# A nanobody against a Nif11 domain-containing protein

The starting design was a nanobody set against the helices and N-terminal loop of a Nif11 domain-containing protein from Acaryochloris.

Target: MSSSSLLLSRKDALHILSEERGRSPAHPLDPSLISKWCADLGFASGLQEFDEAQMAQLRAMNQHYFQGGSRIELLEKMRNPKWYQSPN

Starting nanobody: QVQLQESGGGLVQAGGSLRLSCAASGSISSIFIMGWYRQAPGKQRELVAAITVTGSTKYANSVKGRFTISRDNAANTVYLQMNSLKPEDTAVYYCNVKAATPSGGFADYWGQGTQVTVSS

Residues are numbered sequentially along each chain, without an antibody numbering scheme. CDR1 and CDR2 covered the target's Leu6, Leu8 and Lys11 to Ile16, while CDR3 reached its Glu52, Met55 and Arg59. All structures and binding outcomes here were computed, not measured. Each mutant was built on and compared with the reference, the best design up to that point.

## The binding loops and the target's charged residues

The first mutant had tyrosine in place of Lys98, valine in place of Thr101, aspartate in place of Ser103 and methionine in place of Phe106. Lys98 had formed a salt bridge with target Glu52, and Phe106 had rested against Glu52 and Met55. The mutant ranked lower. No reliable binding pose emerged, leaving the cause unclear.

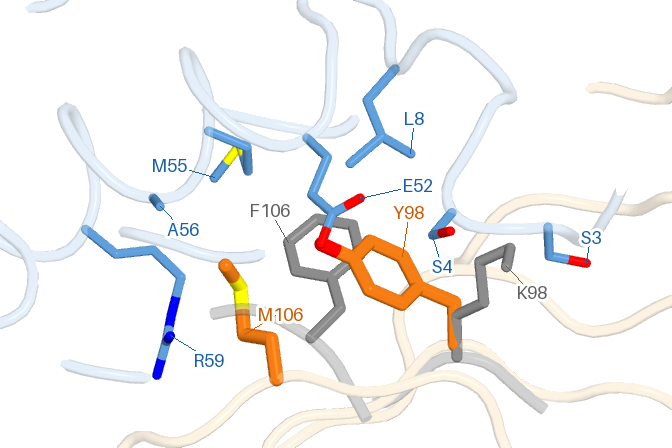
Methionine 106 and tyrosine 98 near target Glu52 and Met55, with old side chains gray, new ones orange and target residues blue. Here and below, any dashes link polar atoms that lie close in one sampled model; the text follows the consensus of the predictions, so the two can differ.

Next came asparagine in place of Phe32, tyrosines in place of Ala50 and Ser56, and arginine in place of Ala100. Phe32 had touched target Leu8, Ile16 and Arg59, and Ala50 had touched Leu6. Predicted binding was worse. The pose shifted and Asn32 kept only Ile16. Arg100 formed salt bridges with target Glu19 and Glu20 but sat near Arg59, where repulsion may have offset the gain.

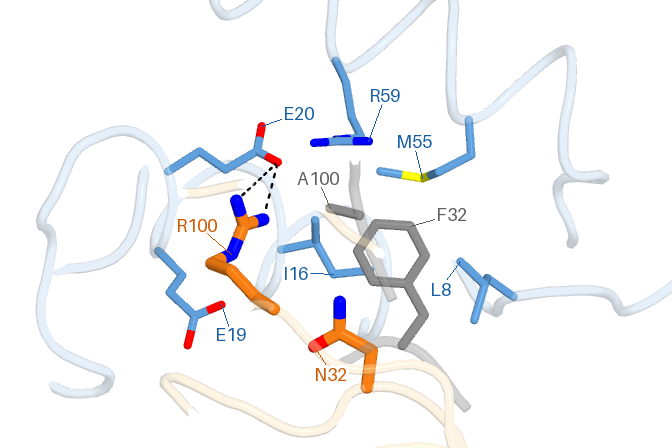
Asparagine 32 and arginine 100 with target Ile16, Glu19, Glu20 and Arg59.

A CDR2 mutant carried tyrosine in place of Thr52, proline in place of Val53 and asparagine in place of Thr54. Both threonines had hydrogen-bonded to target Asp12, which the valine also touched. It ranked far lower. The complex could not be modelled with confidence, perhaps because the whole grip on Asp12 changed at once.

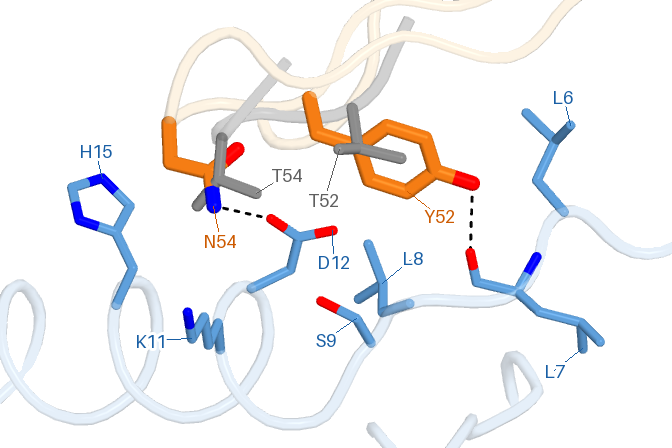
Tyrosine 52 and asparagine 54 near target Asp12 and His15.

Another combined serine in place of Thr52, asparagine in place of Ser56 and tyrosine in place of Gly104. Ser56 had only grazed target Asp12, and Gly104 had bonded to Arg59 through its backbone. This was a far better predicted binder and became the reference. Ser52 kept the Asp12 bond and Asn56 gained one to target Ser9. Tyr104 kept the backbone bond and lay against target Ala56, Arg59, Ala60 and Gln63. Covering that helix face plausibly helped, though no mutation was tested alone. The Lys98 salt bridge disappeared, so it was evidently dispensable.

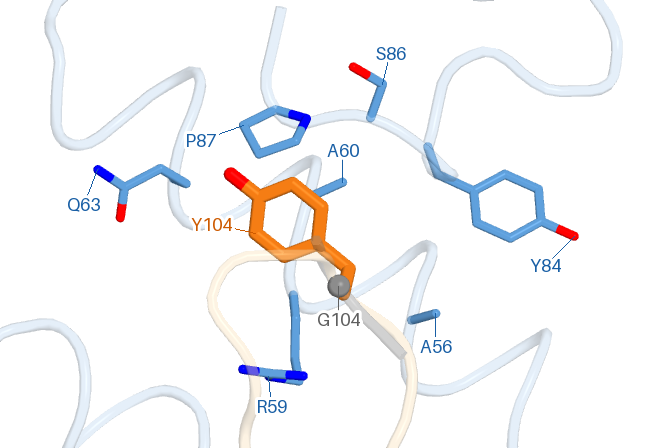
Tyrosine 104 with target Ala56, Arg59, Ala60 and Gln63.

## Around the target's Arg59

Aspartate in place of Phe32 was paired with tyrosine in place of Gly105; both old residues had contacted target Arg59. The pair ranked lower. Tyr105 found other contacts, including target Tyr84, but neither position held Arg59, and Asp32 sat near target Glu19, probably an unfavorable meeting of negative charges.

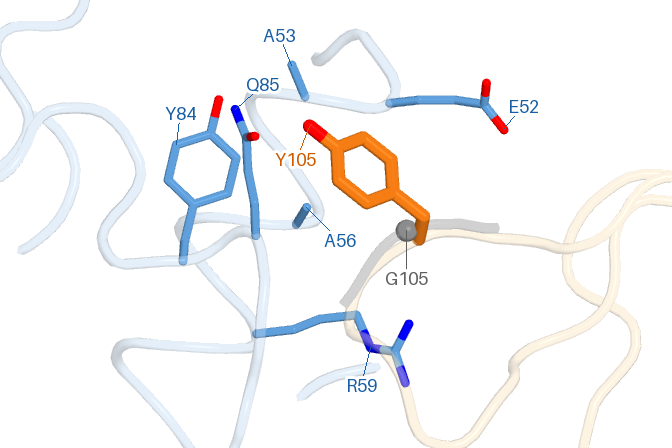
Tyrosine 105 with target Glu52, Ala56 and Tyr84.

Isoleucine in place of Ser103, which had little target contact, came with leucine in place of the helix-covering Tyr104. The mutant was predicted to bind worse. Ile103 found no lasting partner, and Leu104 reached only target Arg59 and Ala60, without the backbone bond. Leucine probably covered this surface less well than a flat ring.

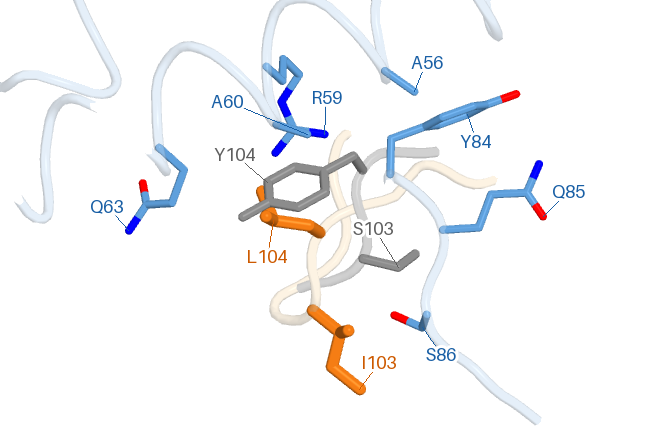
Leucine 104 and isoleucine 103 near target Arg59 and Ala60.

The next mutant had glycine in place of the peripheral Thr57 and arginine in place of Phe106, which had touched target Leu8, Glu52 and Met55. It ranked about level, and the reference stayed. Arg106 formed a salt bridge with Glu52 but gave up the other two residues, possibly an even trade.

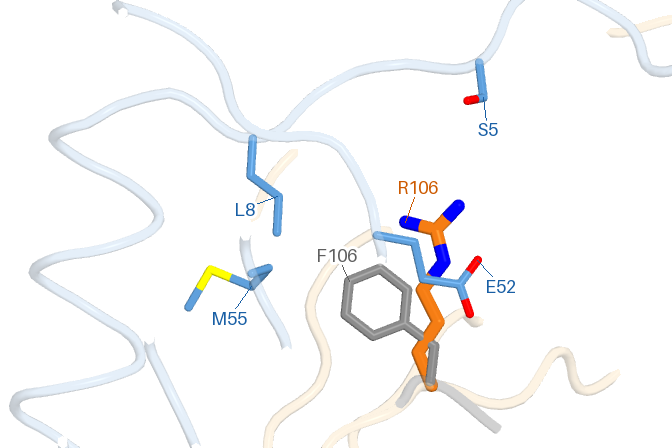
Arginine 106 with target Leu8, Glu52 and Met55.

Isoleucine in place of Phe32, aspartate in place of Asn56 and leucine in place of Pro102 followed. Phe32 had touched target Ile16 and Arg59, Asn56 had bonded to Ser9, and Pro102 had no steady partner. The result was a poorer predicted binder. Ile32 touched Leu8 and Ile16 but missed Arg59. Asp56 kept the Ser9 bond, yet its charge may have been repelled by nearby target Asp12.

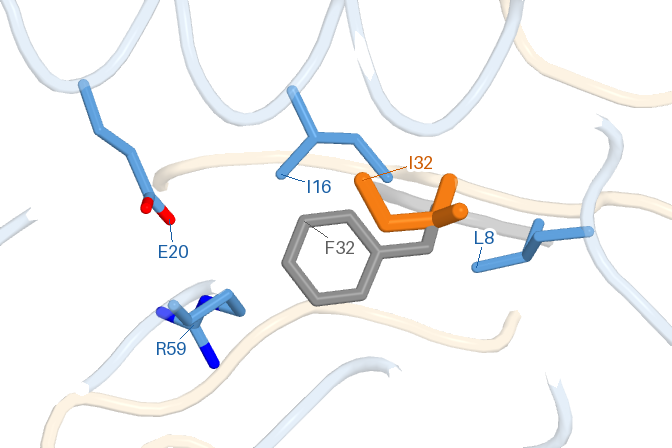
Isoleucine 32 with target Leu8, Ile16 and Arg59.

## The Asp12 helix and its neighbors

Isoleucine in place of Val53 was combined with glycine in place of Ala100. Val53 had nestled against target Asp12, His15 and Ile16, while Ala100 had brushed Arg59. This mutant ranked higher and became the reference. Both positions kept the same partners, so the contacts do not explain the gain; isoleucine's extra carbon may have filled the space more snugly.

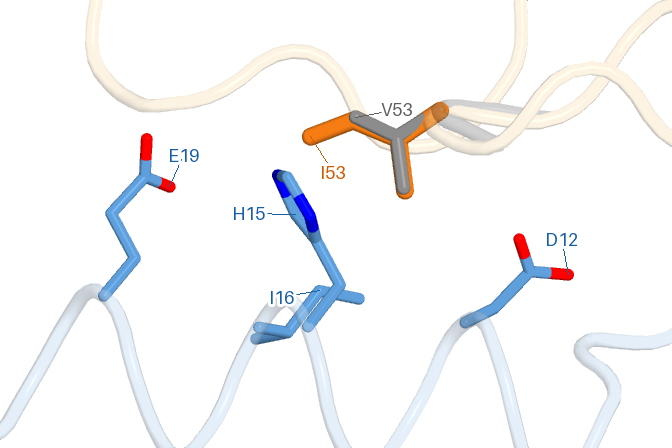
Isoleucine 53 with target Asp12, His15 and Ile16.

One mutant joined lysine in place of Ser30, proline in place of Phe32, serine in place of Asn56 and glycine in place of Ser103. Ser30 had hydrogen-bonded to target Glu19 and Asn56 to Ser9, and Phe32 had spanned Leu8, Ile16 and Arg59. Predicted binding was far worse. Lys30 made a salt bridge with Glu19, but Pro32 kept only Ile16, the Ser9 bond vanished and Tyr104 lost part of its helix contact. Those losses probably outweighed the charge pairing.

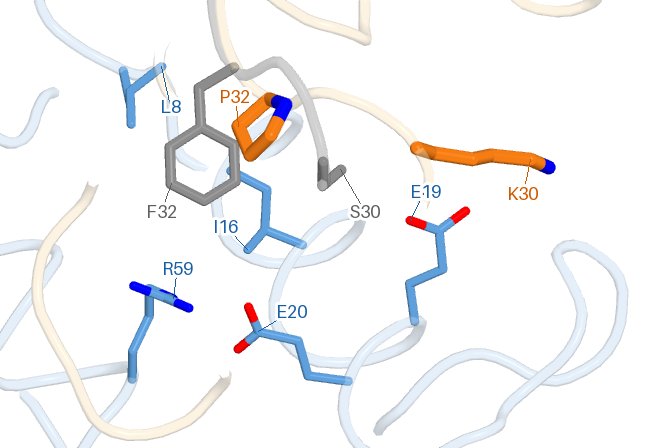
Proline 32 and lysine 30 with target Ile16, Glu19 and Arg59.

Leucine in place of Ile53, threonine in place of Asn56, methionine in place of Ser103 and aspartate in place of Tyr104 altered contacts with target Asp12, Ser9 and the Arg59 helix. The mutant ranked far lower. Leu53 lost Asp12, Thr56 lacked the Ser9 bond, and Asp104 left the helix for target Ser86. A small charged group was probably a poor substitute for the ring.

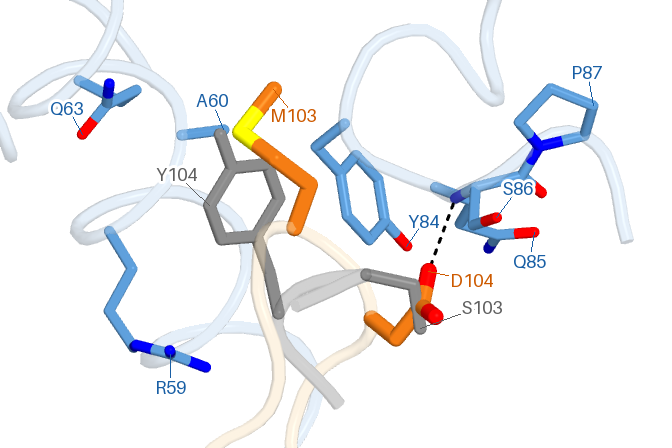
Aspartate 104 and methionine 103 near target Arg59 and Ser86.

Leucine in place of Phe32, which had spanned three target residues, came with aspartate in place of the lightly engaged Ser103. This was a much poorer predicted binder. Leu32 retained only target Ile16 and Asp103 skimmed Ser86, suggesting that hydrophobicity alone could not replace phenylalanine's reach.

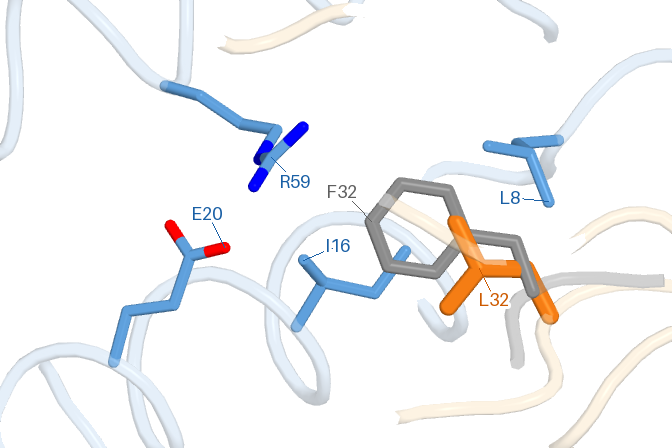
Leucine 32 with target Leu8, Ile16 and Arg59.

## CDR3 and the CDR2 edge

Tryptophan in place of Tyr104 was paired with threonine in place of Gly105. The tyrosine had covered the Arg59 helix and target Pro87; the glycine had only light contacts. The mutant ranked lower. Trp104 kept the helix contacts and backbone bond, losing just Pro87, while Thr105 added little. The contacts offer no clear explanation.

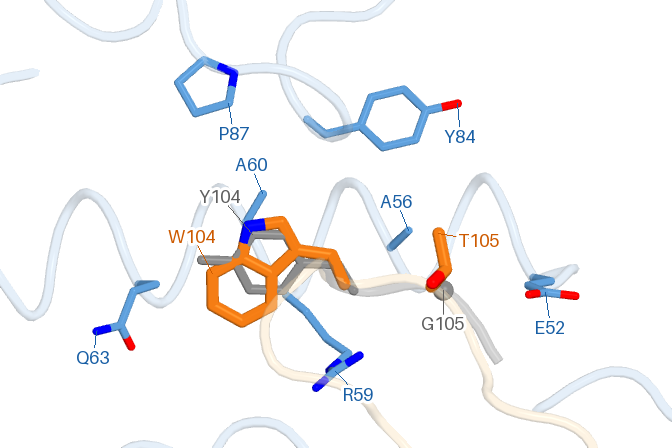
Tryptophan 104 and threonine 105 with target Ala56, Arg59 and Gln63.

Histidines in place of Ser30 and Thr54 accompanied serine in place of Ile53. Ser30 had bonded to target Glu19, Thr54 to Asp12 through both backbone and side chain, and Ile53 had touched Asp12, His15 and Ile16. The mutant was predicted to bind far worse. His30 lost its bond, Ser53 hardly reached the helix, and His54 traded the side-chain bond with Asp12 for one with His15. The loosened hold on this helix was a likely cause.

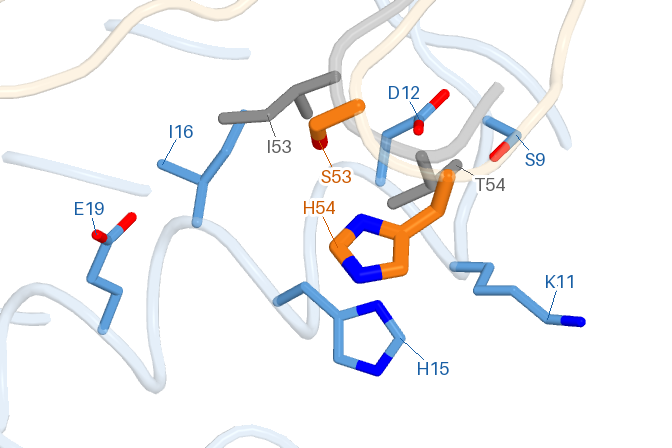
Histidine 54 and serine 53 with target Asp12, His15 and Ile16.

Tryptophan in place of Tyr104 was also tried with leucine in place of Asn56, the hydrogen-bond partner of target Ser9. It ranked lower. Trp104 again kept the helix contacts, while Leu56 touched Ser9 without bonding. Either the missing bond or the larger ring could have been responsible.

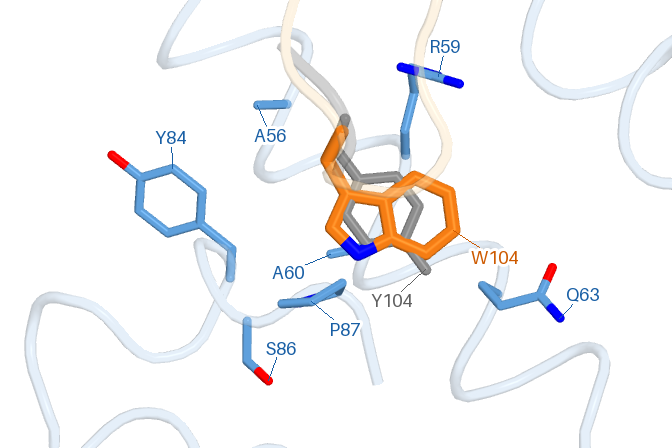
Tryptophan 104 with target Ala56, Arg59, Ala60 and Gln63.

Another mutant had glutamate in place of Ala99, arginine in place of Pro102, phenylalanine in place of Tyr104 and methionine in place of Phe106. The first two had scarcely met the target, Tyr104 had covered the Arg59 helix, and Phe106 had touched target Leu8 and Glu52. Predicted to bind better, it became the reference. Phe104 preserved the helix contacts, suggesting that tyrosine's hydroxyl was unnecessary, and Met106 kept a backbone bond to Glu52. Neither new charge found a steady target partner, so the contacts leave the gain unexplained.

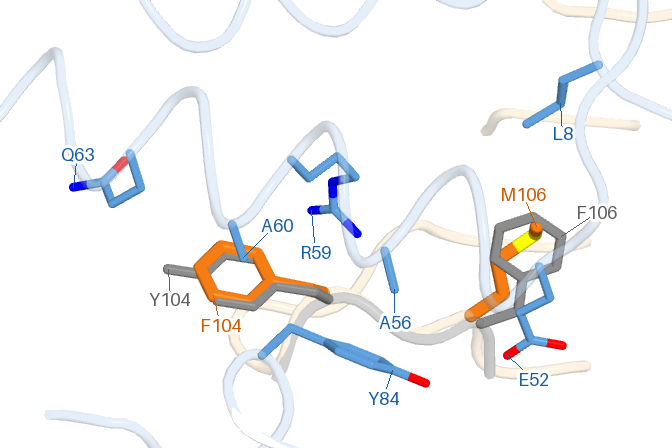
Phenylalanine 104 and methionine 106 with target Glu52, Ala56, Arg59 and Gln63.

Leucine in place of Phe32 was then paired with phenylalanine in place of Asn56. Phe32 still spanned target Leu8, Ile16 and Arg59, whereas Asn56 now made only glancing contacts. The mutant ranked lower. Phe56 met target Leu7, Ser9 and Glu49, but Leu32 again kept only Ile16, a plausible source of the loss.

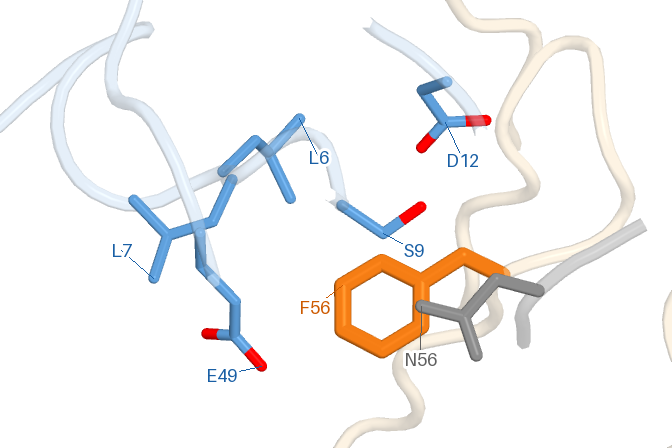
Phenylalanine 56 with target Leu7, Ser9 and Glu49.

## What the target wants

The best design overall ranked far higher than the start and had a confidently modelled interface. It carried Ser52, Ile53, Asn56, Glu99, Gly100, Arg102, Phe104 and Met106.

Final nanobody: QVQLQESGGGLVQAGGSLRLSCAASGSISSIFIMGWYRQAPGKQRELVAAISITGNTKYANSVKGRFTISRDNAANTVYLQMNSLKPEDTAVYYCNVKEGTRSFGMADYWGQGTQVTVSS

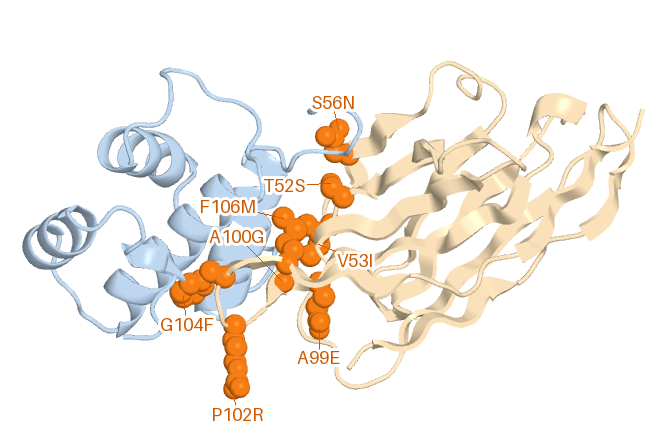
The final complex, with the target pale blue, the binder pale orange and side chains that differ from the start as orange spheres.

The predictions favor phenylalanine at binder position 32, spanning target Leu8, Ile16 and Arg59, and phenylalanine or tyrosine at 104, against target Ala56, Arg59, Ala60 and Gln63. At target Asp12 they favor small hydroxyl side chains at binder 52 and 54, with isoleucine between them. The binder's Ile33 and Ala50 cover the leucines of the target's N-terminal loop, its Ser30 bonds to target Glu19, and its CDR3 backbone bonds to target Arg59 and Glu52. Position 106 appears more tolerant.

Although mutations were always tested in groups, the predictions argue against replacing Phe32 or Gly105, against leucine, aspartate or tryptophan at 104, and against acidic residues near target Asp12 or Glu19. New salt bridges never brought a better predicted binder, so the results favor keeping the close packing and hydrogen bonds over adding charge pairs.